Minibinder swaps against an Actinomycetes 2'-5' RNA ligase superfamily protein

The binder covers a surface of loops, strands and helices on this Actinomycetes 2'-5' RNA ligase superfamily protein, where nonpolar side chains lie among charged ones. It has 66 residues and meets the target with two helices. All structures and binding changes here are model predictions, not experimental observations.

Target sequence: MSAELAQAVGDDERPLVVTLALDDVSQQRLDGLRRAHFPADRNHLPAHVTLFHALPGRRVRSVRHLLADAAQEVGSFDVRVGEVMRLGRGTALRLASGELEALHARLLSRLRTELGDDALTAQDRHRLRPHVTVQNKVDPARARALAERLEVEVSPWTARAAALELWRYDGGPWSPVETLHLPSP

Starting binder: DMIEEIIEMAEELIKILKKMNDEGVSDKERVVLAFKLIFTVDRLIDMIDEFNEEEERRKKKRKRRR

Co-folded model of the target and the binder:
């Protein structure tokens, strides 16, 4: 009964999103930048670091298990944050970490094996360019002005990766599914 | 090369559309493909915006050197 019921519960087709959560201080800093610069009428989300954008929604149990296993295996790690990334019609701050690259590659490999290549979008199969978007959907001149200011005003810093977060896409906002903490050494 | 990456994403877009047009696609499969289509289009637009910004920066860099 439980196995068949679990499969029926997993029929929700809304895509899954996986993000990396940073330490609270870094998260609050990035949230502040996003609130200040992302157009308010379009800003439905806190600052976030997306690892996978659109995983198949009916596979939530498999995705959750893979994330939980990876979180325990890897644990928390340092991430360099703050290099400005120009999006053309927006601005982001880049993340840099060998551990993050390794975590993403490990997850991608396991997701491909478990879900099949056709279940992943092209974006989710490509190498990660990890970042936090603080502004998007503005004209290019406004985006360039913010990028120039942030290059002067933001000194890069070291953040701590604290968790993997699993969400469902709800047409703009995301609904929380689970937080999978990265244990401290 | 940024243009090569854009071409790859455009090819994915075409593949998704061809799958959606297939007579054998169920309603559930069509919903999944529709989400993939939306995300692929959004990503492609972002990639074009990034390319245009990079081209503008290259032009300004050359002008300042001369």
């Amino acid at each position: 009964m439980s196995a068949e019921l679990a499969q029926a519960v997993g029929d929700d087709e809304r895509p899954l999103v996986v993000t990396l959560a940073l330490d609270d201080v870094s998260q609050q800093r990035l949230d502040g930048l996003r609130r200040a610069h992302f157009p308010a009428d379009r800003n439905h989300l806190p600052a976030h670091v997306t690892l996978f954008h659109a995983l198949p929604g009916r596979r939530v149990r498999s995705v959750r298990h893979l994330l939980a296993d990876a979180a325990q295996e890897v644990g928390s790690f340092d991430v360099r944050v703050g290099e400005v990334m120009r999006l053309g019609r927006g601005t982001a701050l880049r993340l840099a970490s060998g551990e993050l690259e390794a975590l993403h590659a490990r997850l991608l490999s396991r997701l491909r094996t478990e879900l099949g290549d056709d279940a992943l979008t092209a974006q989710d199969r490509h190498r990660l360019r990890p970042h936090v978007t603080v502004q998007n959907k503005v004209d290019p001149a406004r985006a360039r002005a913010l990028a120039e200011r942030l290059e002067v005003e933001v000194s890069p810093w070291t953040a701590r990766a604290a968790a993997l977060e699993l969400w469902r896409y709800d047409g703009g906002p995301w609904s929380p599914v689970e937080t999978l903490h990265l244990p401290s050494p | 090369d940024m243009i090569e990456e854009i071409i790859e994403m455009a090819e994915e877009l075409i593949k998704i559309l061809k799958k959606m047009n297939d007579e054998g696609v169920s309603d559930k499969e069509r919903v999944v493909l529709a989400f993939k289509l939306i995300f692929t289009v959004d990503r492609l637009i972002d990639m074009i915006d990034e390319f245009n910004e990079e081209e503008e920066r290259r032009k300004k860099k050359r002008k300042r050197r001369r």

Variant 1. F35D replaces binder Phe35, which sits in helix 2 against target Pro15 and Tyr169. By the model, the variant is less likely to bind than the starting design, which remains the running best. No reliable pose emerges, probably because a small, charged side chain suits this nonpolar patch poorly.

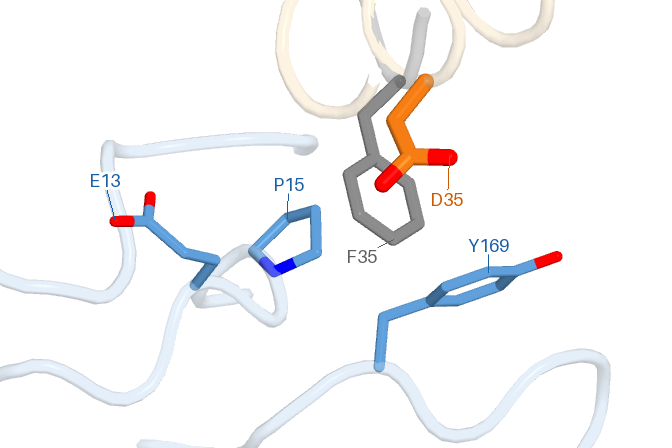
F35D overlaid on the earlier pose near target Glu13, Pro15 and Tyr169, with the old side chain gray, the new one orange and target residues blue. Each close-up shows one of several predicted models, with close polar atoms joined by dashes; the text counts only contacts that most of the models share.

Variant 2. E53D shortens binder Glu53 in helix 2, which touches target Arg86 and Gly88 and forms salt bridges with Arg86 and Arg144. The model rates this as more likely to bind, and it becomes the running best. Asp53 keeps only the Gly88 contact, while binder Asp49 gains a salt bridge to target Arg89. The original bridges appear dispensable, though the contacts do not fully explain the gain.

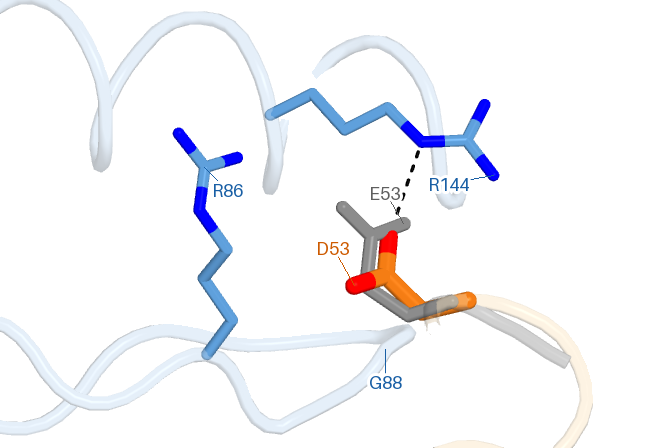
E53D with target Arg86, Gly88 and Arg144.

Variant 3. F35A cuts binder Phe35, the partner of target Pro15 and Tyr169, down to a methyl group. Binding is far less likely by the model, and the swap is dropped. Again there is no trustworthy pose. Since alanine adds no charge, losing the ring's broad nonpolar surface seems harmful in itself.

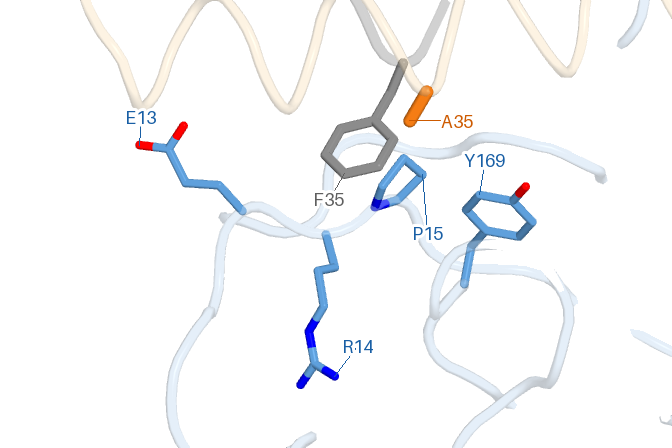
F35A with target Glu13, Arg14, Pro15 and Tyr169.

Variant 4. F39I changes binder Phe39, a turn further along helix 2, which rests on target Pro15, Ala54 and Tyr169. This variant is far more likely to bind, by the model, and takes over as the running best. Ile39 retains only Tyr169. Binder Glu8, Glu12 and Phe35 newly touch target Ala122, Thr121 and Gly171, respectively, while the Glu12 salt bridge to target Arg125 and a hydrogen bond from binder Lys36 to the target's Asp118 backbone disappear. A smaller hydrophobic side chain may let both helices settle more comfortably.

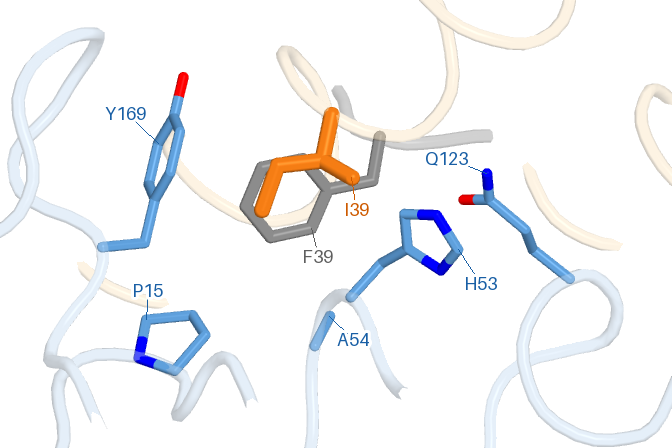
F39I with target Pro15, His53, Ala54, Gln123 and Tyr169.

Variant 5. E5L swaps binder Glu5 in helix 1, which lies against target His126. The model finds binding about equally likely, so the running best stands. Leu5 touches both His126 and Ala122, and binder Glu12 gains a hydrogen bond to the Ala122 backbone. Binder Glu8 loses its hold on both target residues, so gains and losses may cancel.

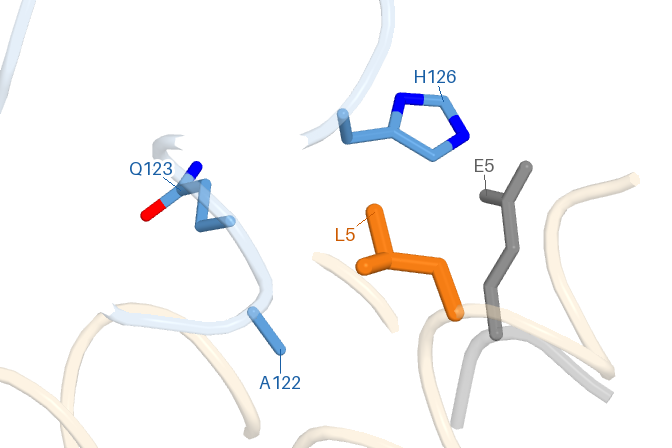
E5L with target Ala122, Gln123 and His126.

Variant 6. E8V/K28Y/F35Y/E50L alters both helices. Binder Glu8 contacts target Ala122, Arg125 and His126; Lys28 meets Asp11 and Glu13; Phe35 covers Arg14, Pro15, Tyr169 and Gly171; and Glu50 touches Leu87 and pairs with Arg129. The combination is predicted to be far less likely to bind and is set aside. It has no dependable pose. Lost salt bridges or an added hydroxyl at the nonpolar patch could contribute, but no swap can be singled out.

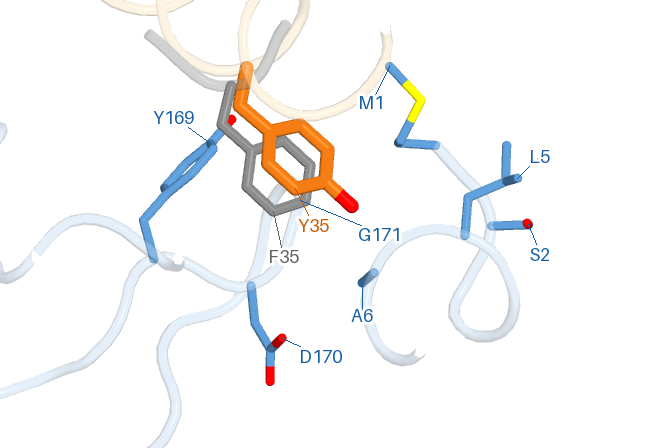
F35Y with target Met1, Ser2, Leu5, Ala6, Tyr169, Asp170 and Gly171.

Variant 7. E50R reverses the charge of binder Glu50 in helix 2, which lies on target Leu87 and forms a salt bridge with Arg129. By the model it is less likely to bind, and Glu50 stays. Arg50 still touches Leu87 but puts a positive charge near Arg129. Binder Glu5 picks up a bridge to that arginine, apparently too little to offset the lost pairing and the repulsion.

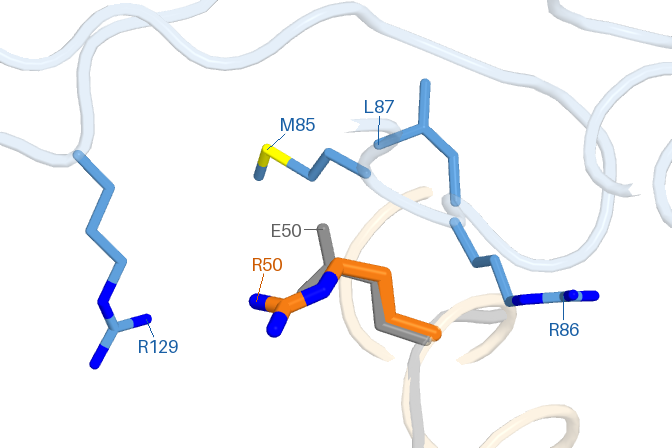
E50R with target Met85, Arg86, Leu87 and Arg129.

Variant 8. M2L/E5L/K28S/V32A changes the early part of each helix. Binder Met2 has no consistent partner, Glu5 touches target His126, and Lys28 and Val32 lie against target Glu13, with Lys28 also hydrogen-bonding to the Asp11 backbone. The result is more likely to bind, by the model, and all four swaps enter the running best.

Leu2 grazes target Arg129, Leu5 covers Ala122 and His126, Ser28 hydrogen-bonds to Glu13, and Ala32 stays against it. Binder Glu12 gains a hydrogen bond to the target's Ala122 backbone, and Ile39 reaches Ala54. Smaller side chains may accommodate the Glu13 loop better. E5L alone made no difference, so the other swaps probably matter, but their shares are unknown.

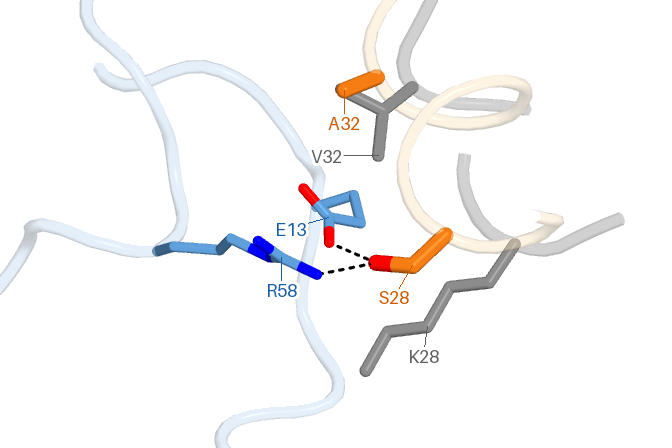
K28S/V32A with target Glu13 and Arg58, the old binder overlaid on the new pose.

Variant 9. E12A trims binder Glu12 in helix 1, which rests on target Thr121 and Ala122 and hydrogen-bonds to the latter's backbone. The model judges binding less likely, and the swap is not kept. Ala12 makes no lasting contact, although binder Met9 now touches target Gln123. Glutamate's reach and hydrogen bonding probably help secure this helix.

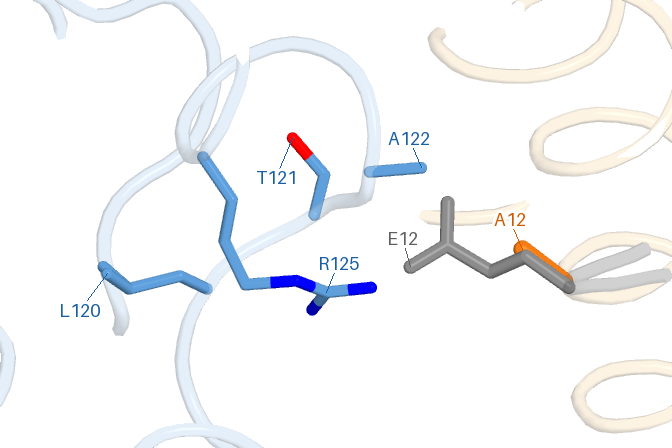
E12A with target Leu120, Thr121, Ala122 and Arg125.

Variant 10. E50P replaces binder Glu50, which in the running best pairs with target Arg129, touches Leu87 and shares a backbone-to-backbone hydrogen bond with it. The variant is far less likely to bind, by the model, and is discarded. Pro50 still touches Leu87, but both polar links vanish, and binder Arg57 no longer rests on target Arg86. Proline lacks both a charge and an amide hydrogen, and probably distorts helix 2.

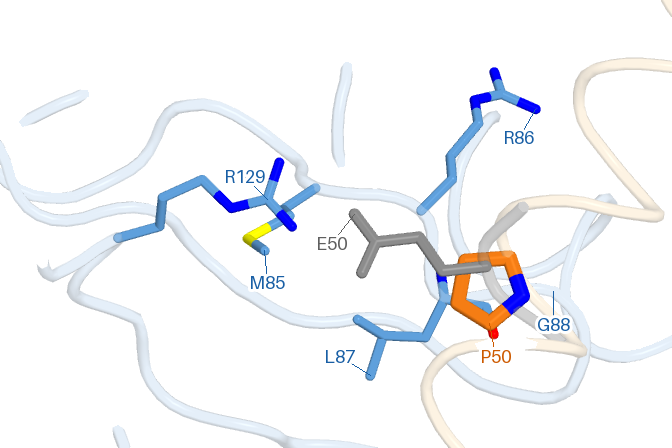
E50P with target Met85, Arg86, Leu87, Gly88 and Arg129.

Variant 11. L2D/S28N/D49Q/E50V changes binder Leu2, which brushes target Arg129; Ser28, hydrogen-bonded to Glu13; Asp49, against Arg89; and Glu50, linked to Leu87 and Arg129. Binding is predicted to be less likely, leaving the running best in place. Asp2 now pairs with Arg129, while Asn28, Gln49 and Val50 touch Glu13, Arg89 and Leu87, respectively, without polar bonds. Binder Asp46 also loses its salt bridge to target Lys137. The drop fits a need for Glu50, though any of the swaps could contribute.

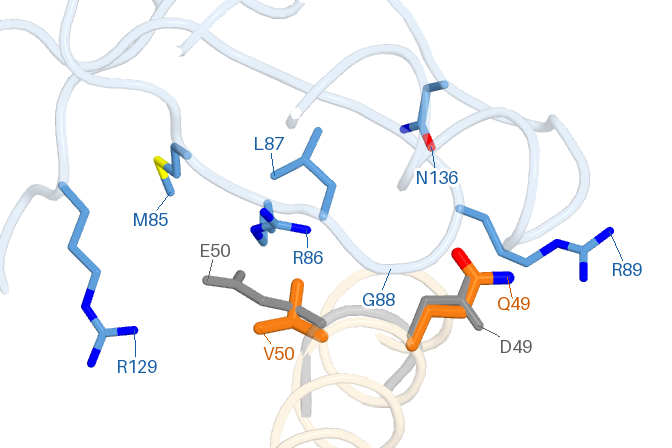
E50V/D49Q with target Met85, Arg86, Leu87, Gly88, Arg89, Arg129 and Asn136.

Variant 12. E8H/E12K/R43Q/R57K replaces binder Glu8, which skims target Ala122; Glu12, on Thr121 and Ala122; Arg43, on His53 and Gln123; and Arg57, against the like-charged Arg86. By the model, this set is far less likely to bind, and none of it is carried forward. The pose is too uncertain to read. Lysine cannot accept a hydrogen bond as glutamate can, making E12K a plausible but unproven cause.

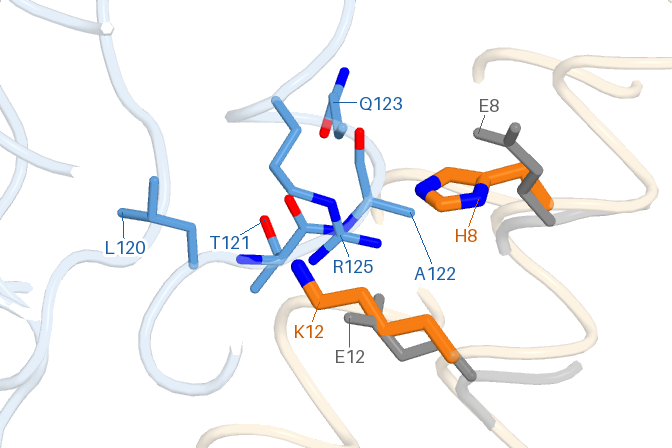
E12K/E8H overlaid on the earlier pose near target Leu120, Thr121, Ala122, Gln123 and Arg125.

Variant 13. A32N/I39S/D42E/D49Y runs along helix 2. Binder Ala32 touches target Glu13; Ile39 now meets Pro15, Ala54 and Tyr169; Asp42 pairs with Lys137; and Asp49 lies on Arg89. The model makes this variant less likely to bind, so it is passed over. Asn32 hydrogen-bonds to the target's Asp11 and Glu13 backbone, Glu42 trades Lys137 for a hydrogen bond to Tyr169, and Tyr49 stays on Arg89. Ser39 keeps only Tyr169, and binder Phe35 leaves Pro15. The new hydrogen bonds may not repay the lost nonpolar cover and salt bridge.

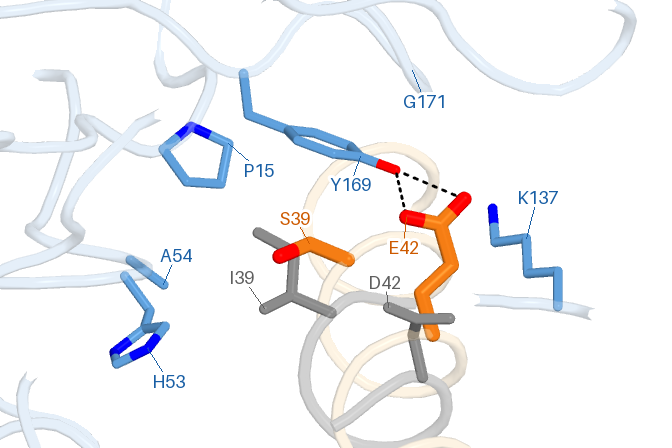
I39S/D42E with target Pro15, His53, Ala54, Lys137, Tyr169 and Gly171.

Variant 14. L5H/E8Q/I38V/D53A changes binder Leu5, on target Ala122 and His126; Glu8 and Ile38, which graze Ala122 and Tyr169, respectively; and Asp53, on Gly88. Binding comes out less likely in the model, and the running best holds. His5 keeps only His126, while Gln8, Val38 and Ala53 make glancing contacts. Binder Ser28 and Glu50 lose their hydrogen bonds to target Glu13 and Leu87. Several small losses may add up.

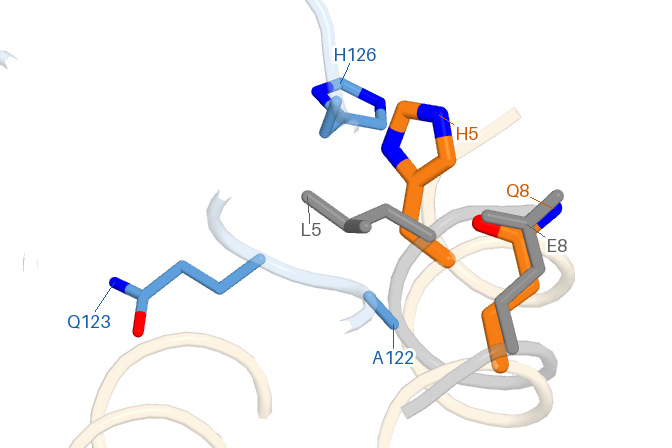
L5H/E8Q with target Ala122, Gln123 and His126.

Variant 15. L2N/E12L/A32S/F35Y replaces binder Leu2, near target Arg129; Glu12, on Thr121 and Ala122; Ala32, on Glu13; and Phe35, spanning Glu13, Arg14, Pro15 and Tyr169. It is far less likely to bind, by the model, and is not adopted. Asn2 has no steady partner, Leu12 keeps only Thr121, Ser32 hydrogen-bonds to the Glu13 backbone, and Tyr35 trades Glu13 for Gly171. Earlier single swaps make positions 12 and 35 the likeliest causes, although tyrosine is never tested alone.

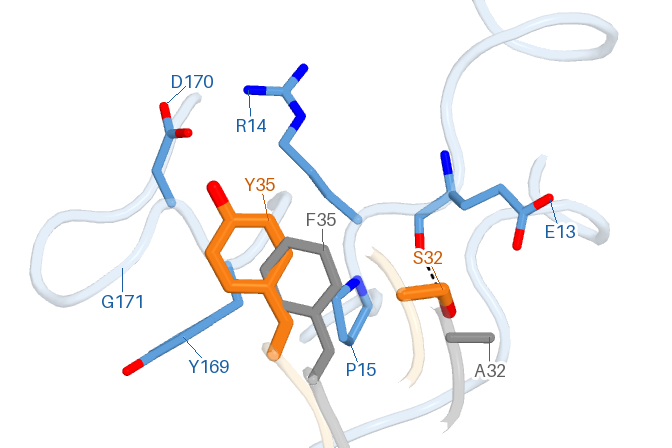
F35Y/A32S with target Glu13, Arg14, Pro15, Tyr169, Asp170 and Gly171.

Variant 16. R43Q neutralizes binder Arg43 in helix 2, which lies against target His53 and Gln123. By the model, binding is about as likely as before, and Arg43 stays. Gln43 keeps both contacts and adds a hydrogen bond to Gln123. The positive charge seems unnecessary, and this swap alone is unlikely to explain variant 12.

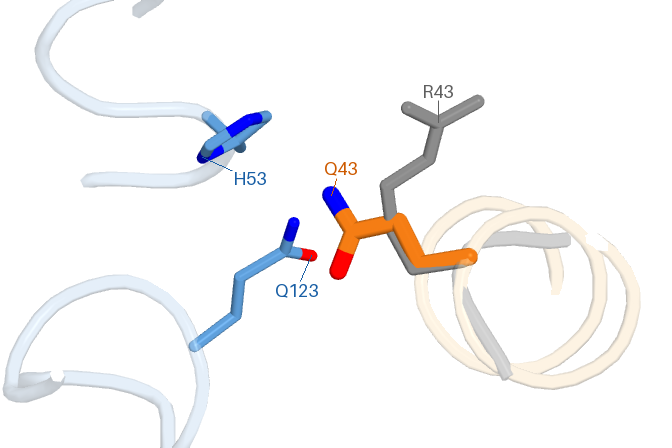
R43Q with target His53 and Gln123.

The best design overall is variant 8, carrying M2L/E5L/K28S/V32A/F39I/E53D. It has a confidently predicted interface and is far more likely to bind than the starting design, by the model.

Final binder: DLIELIIEMAEELIKILKKMNDEGVSDSERVALAFKLIITVDRLIDMIDEFNDEEERRKKKRKRRR

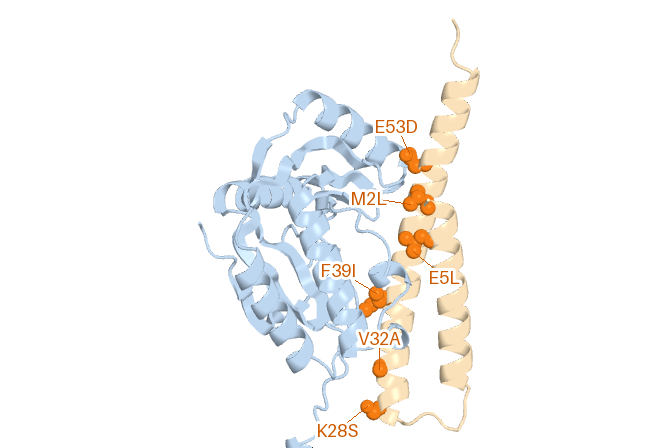
The whole final complex, with the target pale blue, the binder pale orange and side chains that differ from the start as orange spheres.

The predictions favor a binder that covers target Pro15 and Tyr169 with Phe35 and the smaller hydrophobic Ile39. They favor Glu12 against target Thr121 and Ala122, Glu50 against Leu87 and Arg129, and the short Asp53 beside Gly88. With less direct evidence, they support small residues at binder positions 28 and 32 near target Glu13, and aspartates at 42 and 46 facing Lys137. Binder position 5 tolerates glutamate or leucine, and position 43 arginine or glutamine. They argue against alanine or aspartate at 35, alanine at 12, and arginine or proline at 50, and against assuming that an extra hydrogen bond or salt bridge will improve a design.